# Designing an antibody Fv against a WGR domain-containing protein

The target is a WGR domain-containing protein from Thiotrichaceae.

Target sequence, possibly a single domain: MIKIWINKKTRRHYTAHFQEDLLGDLILVQSWGSLDSGVGRIQKRLMQNKREGFLAVEAISRTRKKHKYTLINKEAKSGQ

Starting Fv, numbered sequentially along each chain: VH: EVQLVESGGGLVQPGGSLRLSCAASGFTLKPFDIHWVRQAPGKGLEWVAVVLPRFDITNYADSVKGRFTISADTSKNTAYLQMNSLRAEDTAVYYCSRIGRSTPGAFAYWGQGTLVTVSS VL: DIQMTQSPSSLSASVGDRVTITCRASQDISDDLAWYQQKPGKAPKLLIYSADSLQSGVPSRFSGSRSGTDFTLTISSLQPEDFATYYCQQSYDPYFPTTFGQGTKVEIK

Co-folded model of the target and the binder:
Amino acid sequence: MIKIWINKKTRRHYTAHFQEDLLGDLILVQSWGSLDSGVGRIQKRLMQNKREGFLAVEAISRTRKKHKYTLINKEAKSGQ
Amino acid sequence: EVQLVESGGGLVQPGGSLRLSCAASGFTLKPFDIHWVRQAPGKGLEWVAVVLPRFDITNYADSVKGRFTISADTSKNTAYLQMNSLRAEDTAVYYCSRIGRSTPGAFAYWGQGTLVTVSS
Amino acid sequence: DIQMTQSPSSLSASVGDRVTITCRASQDISDDLAWYQQKPGKAPKLLIYSADSLQSGVPSRFSGSRSGTDFTLTISSLQPEDFATYYCQQSYDPYFPTTFGQGTKVEIK
Repeated sequence: MIKIWINKKTRRHYTAHFQEDLLGDLILVQSWGSLDSGVGRIQKRLMQNKREGFLAVEAISRTRKKHKYTLINKEAKSGQ
Repeated sequence: EVQLVESGGGLVQPGGSLRLSCAASGFTLKPFDIHWVRQAPGKGLEWVAVVLPRFDITNYADSVKGRFTISADTSKNTAYLQMNSLRAEDTAVYYCSRIGRSTPGAFAYWGQGTLVTVSS
Repeated sequence: DIQMTQSPSSLSASVGDRVTITCRASQDISDDLAWYQQKPGKAPKLLIYSADSLQSGVPSRFSGSRSGTDFTLTISSLQPEDFATYYCQQSYDPYFPTTFGQGTKVEIK
């Protein structure tokens, strides 16, 4: 599952999703930047467990709302 | 200069299919959401669909969901609307549109439209 | 779904008149409302965005305002070229459904 937030006024994006590495560790992958550039920032954080991952995403969600971002899709759609 | 040019409209029987194209010039398509808006003869504007090519995100109006598919080919700088299972109520002029860089959520750029007629 | 109720459906006015068109949203939409002008056979033209911001190249006789969920387009002194149909549009929904009002036809008396 991927979450994508956009601030339409500033034209910035923010994304968050989880990966599982080869050891089974939960990794929170975050990325952000301008919609108008091809290159953004990526940050990966190791989560201790699923609960920490959930709380991290909820904190991101609150911060994105505070900064006027809109969640545009709770899941990425195959847009065919 | 930003331009959007629709093509692919025409006469089609109910149950038929058409593919509309929206050729973009004067800007790179990938970072912008592209919308389709339609207008039945003598009627108001109805939003149809959106694609945001950068994230391959799409959404549809309930009236077309399951029948229409919006897509983008960033290498051709073109968006598409595949329309299947067409009905008489789909008869309309179809516009593609883009928000302005400084006008969030508002369509600053419109094509001239392409007419789709669904008639027996 | 967010409903946009636009009124009146039509009006007749003379050149020089002050014209007021309203849209009411069925819920709070913040300032995420735009106004468009459409002439027969033409694509819509953006007039006002973000409730009260004038689009570049639009004459200053056009203005927008908001009071809660009520939005108003005002033409301070109607000109012959303002004879058209006007639409409001909300863009509040985080999943990108957007809705238009049903339109207001402005006719010369």

All structures and binding changes here are computed predictions, unconfirmed by measurement.

## The heavy-chain loops and their surroundings

Heavy Arg54 hydrogen-bonds to target His13 and the backbone of Ser34, Leu35 and Ser37. Heavy Asn59 has no steady contact, and heavy Ile99 grazes target Arg11. Are heavy Arg54His, Asn59Asp and Ile99Leu together likely to harm binding?

Result: Yes, they are likely harmful, and the starting design stays. No reliable pose emerges. Histidine may be too short to replace arginine's hydrogen bonds, but any of the three mutations could be responsible.

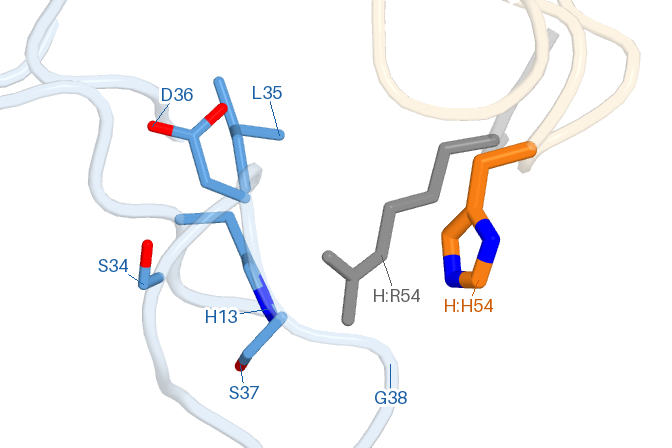
Heavy Arg54His overlaid on the earlier pose, with the old side chain gray, the new one orange, and target His13 and Ser34 to Gly38 blue. Each close-up shows one of several predicted models, with close polar atoms joined by dashes; a bond that most other predictions lack is treated as absent in the text.

Is heavy Arg54Gln alone, replacing that same hydrogen-bonding arginine, worth pursuing?

Result: No, it is predicted to bind worse and is dropped. Its placement is uncertain, but the loss suggests that arginine's reach, charge or multiple hydrogen-bond donors matter here.

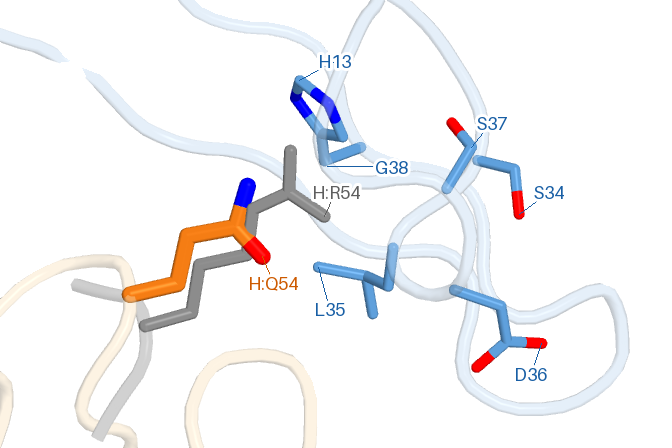
Heavy Arg54Gln with target His13 and Ser34 to Gly38.

Heavy Pro31 hydrogen-bonds through its backbone to target Arg11, heavy Thr58 brushes target Lys77 and Gly79, and light Ser91 brushes target Lys8. Would heavy Pro31Asp and Thr58Tyr with light Ser91Gln improve the best design so far?

Result: No, the prediction is a setback, so none is kept. Without a dependable pose, the contacts cannot say why.

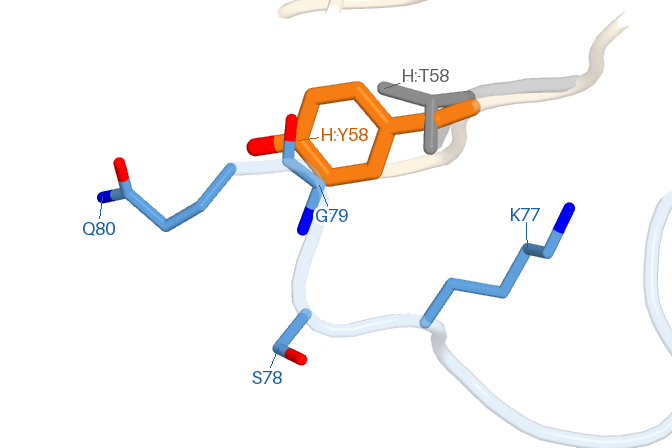
Heavy Thr58Tyr overlaid on the earlier pose, with target Lys77 to Gln80.

Heavy Phe32 rests against target Arg11. Does heavy Phe32Tyr raise, lower or preserve binding?

Result: It lowers predicted binding, so phenylalanine stays. The candidate cannot be placed with confidence; perhaps this site has little room for an added hydroxyl.

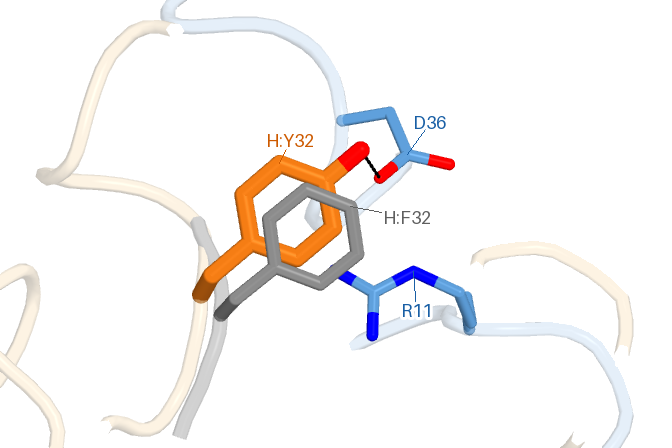
Heavy Phe32Tyr with target Arg11 and Asp36.

## Around target Lys8 and Ile72

Light Tyr92, in CDR-L3, makes no steady target contact. What does light Tyr92Lys do to complex formation?

Result: Complex formation is predicted to be favoured, and the mutation is carried forward. The new lysine's backbone hydrogen-bonds to target Lys8, suggesting a better-positioned loop rather than a direct side-chain attraction.

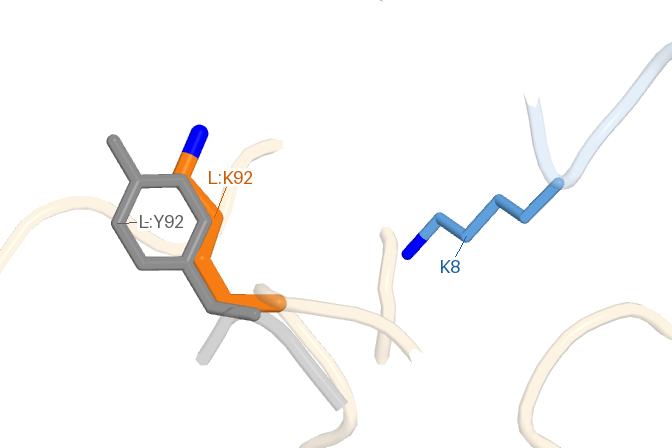
Light Tyr92Lys with target Lys8.

Heavy Ile57 lies against target Ile4, Ile72 and Asn73, while heavy Asp56 and light Asp93 lack steady contacts. How do heavy Asp56Asn and Ile57Val with light Asp93Asn change binding?

Result: They boost predicted binding, and all are kept. Heavy Val57 retains target Ile72 and Asn73. Light Asn93 grazes target Thr70, which light Pro94 no longer packs against. These contacts do not explain the gain, though removing two negative charges may contribute.

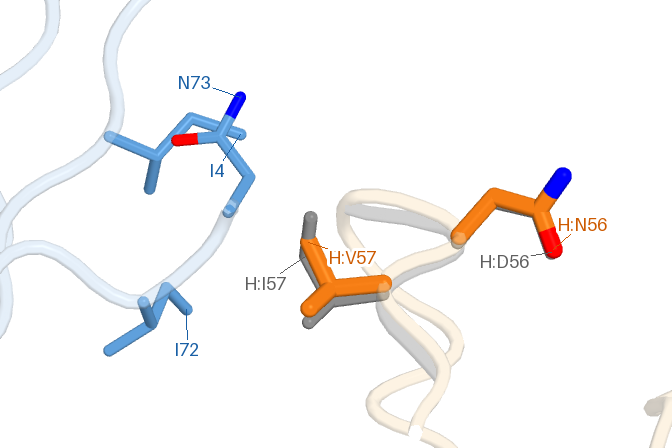
Heavy Ile57Val and Asp56Asn with target Ile4, Ile72 and Asn73.

Heavy Arg54 holds target His13 and the Leu35 loop, heavy Pro104 meets target Lys8 and Lys9, and light Pro94 also meets Lys8. Are heavy Arg54Ser and Pro104Trp with light Pro94Lys likely to be harmful?

Result: Yes, a large loss is predicted, and the candidate is discarded. No convincing pose forms. Shortening the arginine and replacing two rigid prolines could disturb several contacts at once.

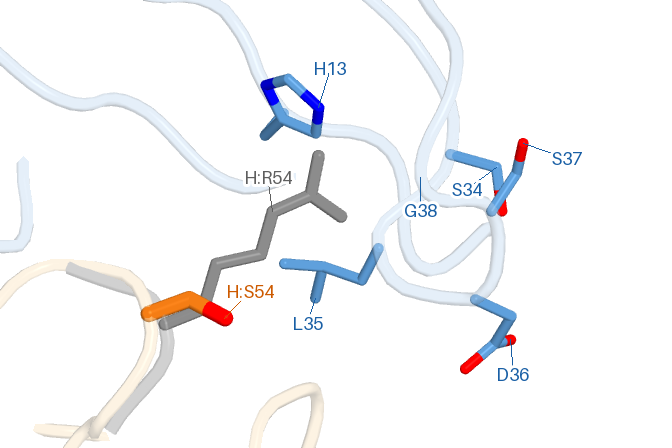
Heavy Arg54Ser overlaid on the earlier pose, with target His13 and Ser34 to Gly38.

Is heavy Pro104Ser alone, replacing the CDR-H3 proline against target Lys8 and Lys9, worth pursuing?

Result: No, it is expected to bind worse, so proline stays. Serine only skims the two lysines, probably because it lacks the ring's nonpolar packing surface.

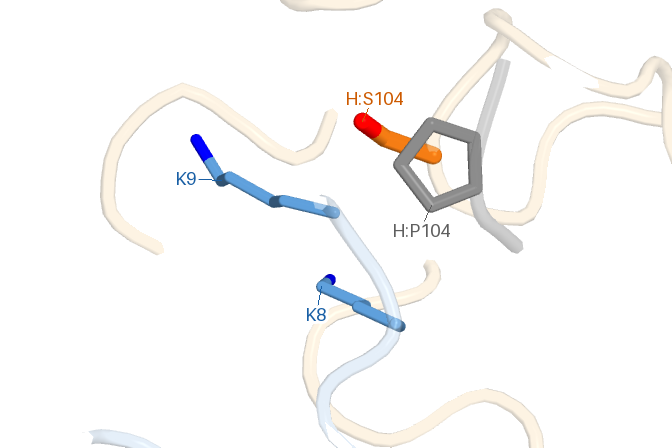
Heavy Pro104Ser with target Lys8 and Lys9.

## From target Arg11 to the isoleucine patch

Heavy Pro31 and Phe32 both engage target Arg11, and heavy Val57 sits against target Ile72 and Asn73. Would heavy Pro31Glu, Phe32Trp and Val57Ala improve the best design so far?

Result: No, they are a large predicted setback and are left behind. The pose is unresolved. Tryptophan might crowd its site while alanine leaves a gap, but their effects cannot be separated from the glutamate's.

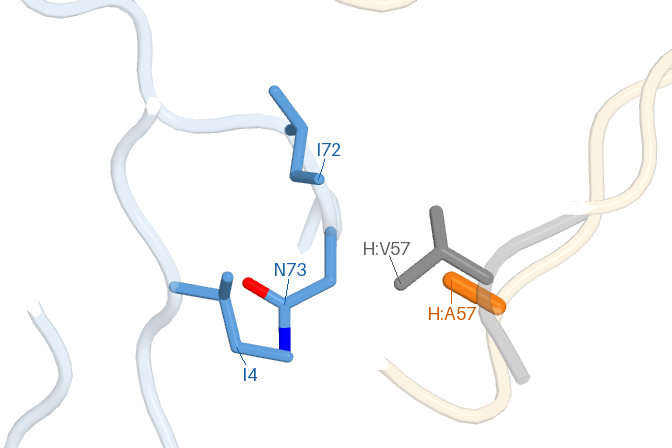
Heavy Val57Ala overlaid on the earlier pose, with target Ile4, Ile72 and Asn73.

Heavy Phe32 contacts target Arg11, heavy Leu52 grazes target Ile72, and light Tyr95 covers target Ile6 and Ile72. Do heavy Phe32Trp and Leu52Ile with light Tyr95Leu raise, lower or preserve binding?

Result: They lower predicted binding sharply, and none is kept. There is no trustworthy pose to inspect, although altering two aromatic contacts is a plausible cause.

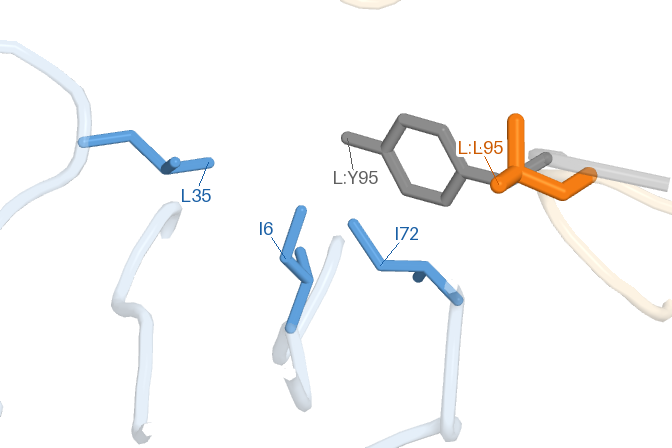
Light Tyr95Leu with target Ile6, Leu35 and Ile72.

## CDR-L3 and the contacts near target Asp36

Light Pro97 has no steady contact with the target. What does light Pro97Gly do to complex formation?

Result: The prediction favours complex formation, making this the best design so far. Glycine makes no steady contact either. However, light Tyr95 gains target Lys8, and heavy Phe55 trades target Thr15 for Ile6 and Leu35. A more flexible backbone may let these aromatic rings settle better.

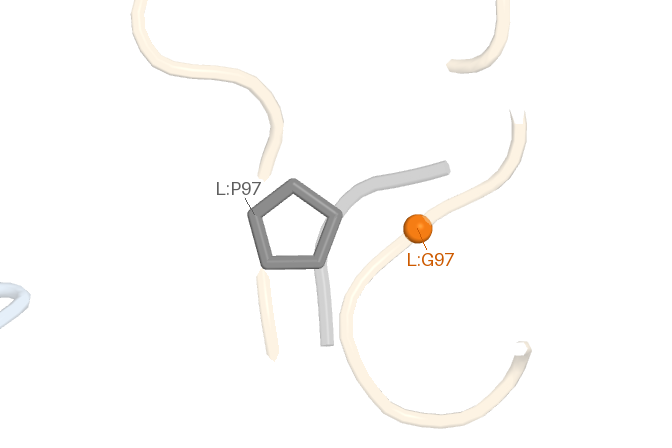
Light Pro97Gly, with no target residue near enough to draw.

Heavy Pro31 has its backbone bond to target Arg11. Heavy Arg101 forms a salt bridge with target Asp36 but sits near the like-charged Arg11, and light Phe96 leans on target Ile72. How do heavy Pro31Asn and Arg101Lys with light Phe96Tyr change binding?

Result: They boost computed binding, and all are carried forward. Light Tyr96 hydrogen-bonds to the target backbone from Leu71 to Lys74 and packs against Leu71, Ile72 and Lys74. Heavy Asn31 keeps the backbone bond and adds packing with target Leu35 and Asp36. Heavy Lys101 lies against target Arg11 and Asp36 without the salt bridge, while heavy Arg54 loses its bonds to target His13 and Ser34. Tyrosine's hydroxyl seems well suited to exposed backbone, but no candidate isolates its contribution.

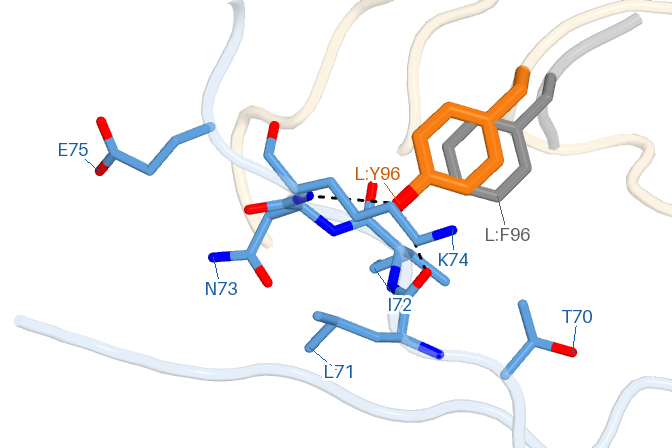
Light Phe96Tyr with target Thr70 to Glu75.

Light Tyr95 now spans target Ile6, Lys8 and Ile72. Is light Tyr95Leu alone likely to be harmful?

Result: Yes, predicted binding falls steeply, so tyrosine stays. Leucine reaches only target Ile72, and heavy Phe55 loses target Leu35. Heavy Asn31 and Arg54 gain hydrogen bonds, apparently without compensating. The broad ring probably bridges a surface that leucine cannot cover.

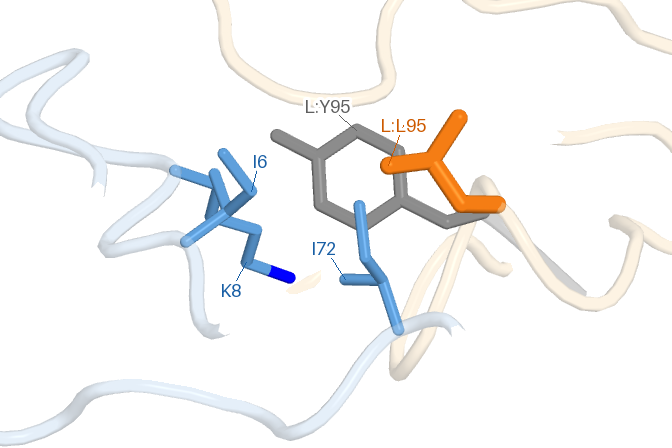
Light Tyr95Leu with target Ile6, Lys8 and Ile72.

Light Pro94 presses against target Lys8. Is light Pro94Asp worth pursuing?

Result: No, it is modelled to bind far worse and is dropped. Despite its opposite charge, aspartate scarcely reaches target Lys8, which also loses its hydrogen bond with light Lys92 and its packing with light Tyr95. Proline probably holds the loop in the shape those contacts need.

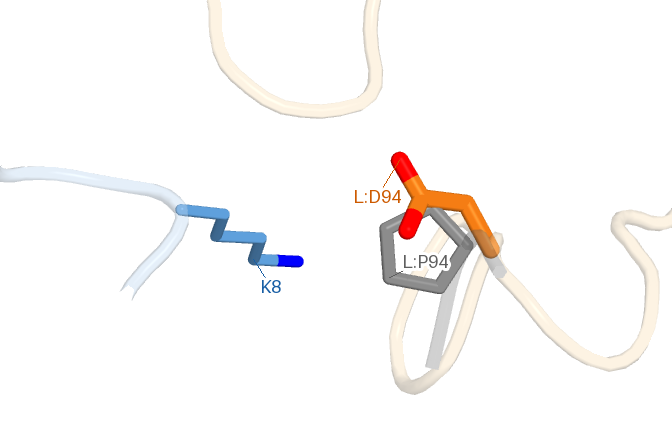
Light Pro94Asp with target Lys8.

Heavy Asn31 bonds through its backbone to target Arg11 and rests on target Leu35 and Asp36. Would heavy Asn31Trp improve the best design so far?

Result: No, it is a predicted setback, and asparagine stays. Tryptophan keeps the backbone bond but shifts its packing to target Asp36, Ser37 and Gly38. Heavy Arg54 regains target His13 and Ser34 but stops packing against Leu35. The bulky ring may loosen the fit around that leucine.

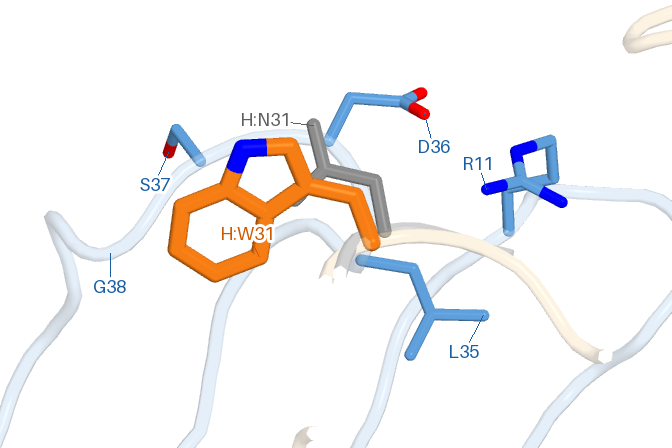
Heavy Asn31Trp with target Arg11 and Leu35 to Gly38.

## The whole interface

The best design overall carries heavy Pro31Asn, Asp56Asn, Ile57Val and Arg101Lys, with light Tyr92Lys, Asp93Asn, Phe96Tyr and Pro97Gly. It is predicted to bind far better than the start, and its interface is modelled with confidence.

Final sequence: VH: EVQLVESGGGLVQPGGSLRLSCAASGFTLKNFDIHWVRQAPGKGLEWVAVVLPRFNVTNYADSVKGRFTISADTSKNTAYLQMNSLRAEDTAVYYCSRIGKSTPGAFAYWGQGTLVTVSS VL: DIQMTQSPSSLSASVGDRVTITCRASQDISDDLAWYQQKPGKAPKLLIYSADSLQSGVPSRFSGSRSGTDFTLTISSLQPEDFATYYCQQSKNPYYGTTFGQGTKVEIK

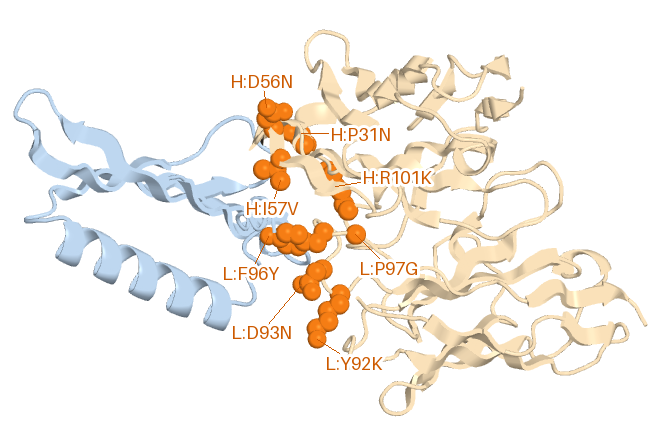
The final complex, with the target pale blue, the binder pale orange and the mutated side chains as orange spheres.

The predictions favour a binder that surrounds target Lys8, using a salt bridge from light Asp32, backbone hydrogen bonds from light Ser91 and Lys92, and prolines at light 94 and heavy 104. On the target's Ile4, Ile6 and Ile72 patch, they favour aromatic rings at heavy 55 and light 95, supported by an aliphatic side chain at heavy 57. Light 97 benefits from glycine, and tyrosine at light 96 appears to suit the target backbone around Ile72.

Near target Arg11 and the Leu35 loop, the favoured arrangement has arginine at heavy 54, phenylalanine at heavy 32 and a modest side chain such as asparagine at heavy 31, with heavy Lys101 alongside. The predictions argue against shortening heavy Arg54, enlarging heavy Asn31 or Phe32, removing the ring of light Tyr95, or giving up either contacting proline, even for a seemingly complementary charge.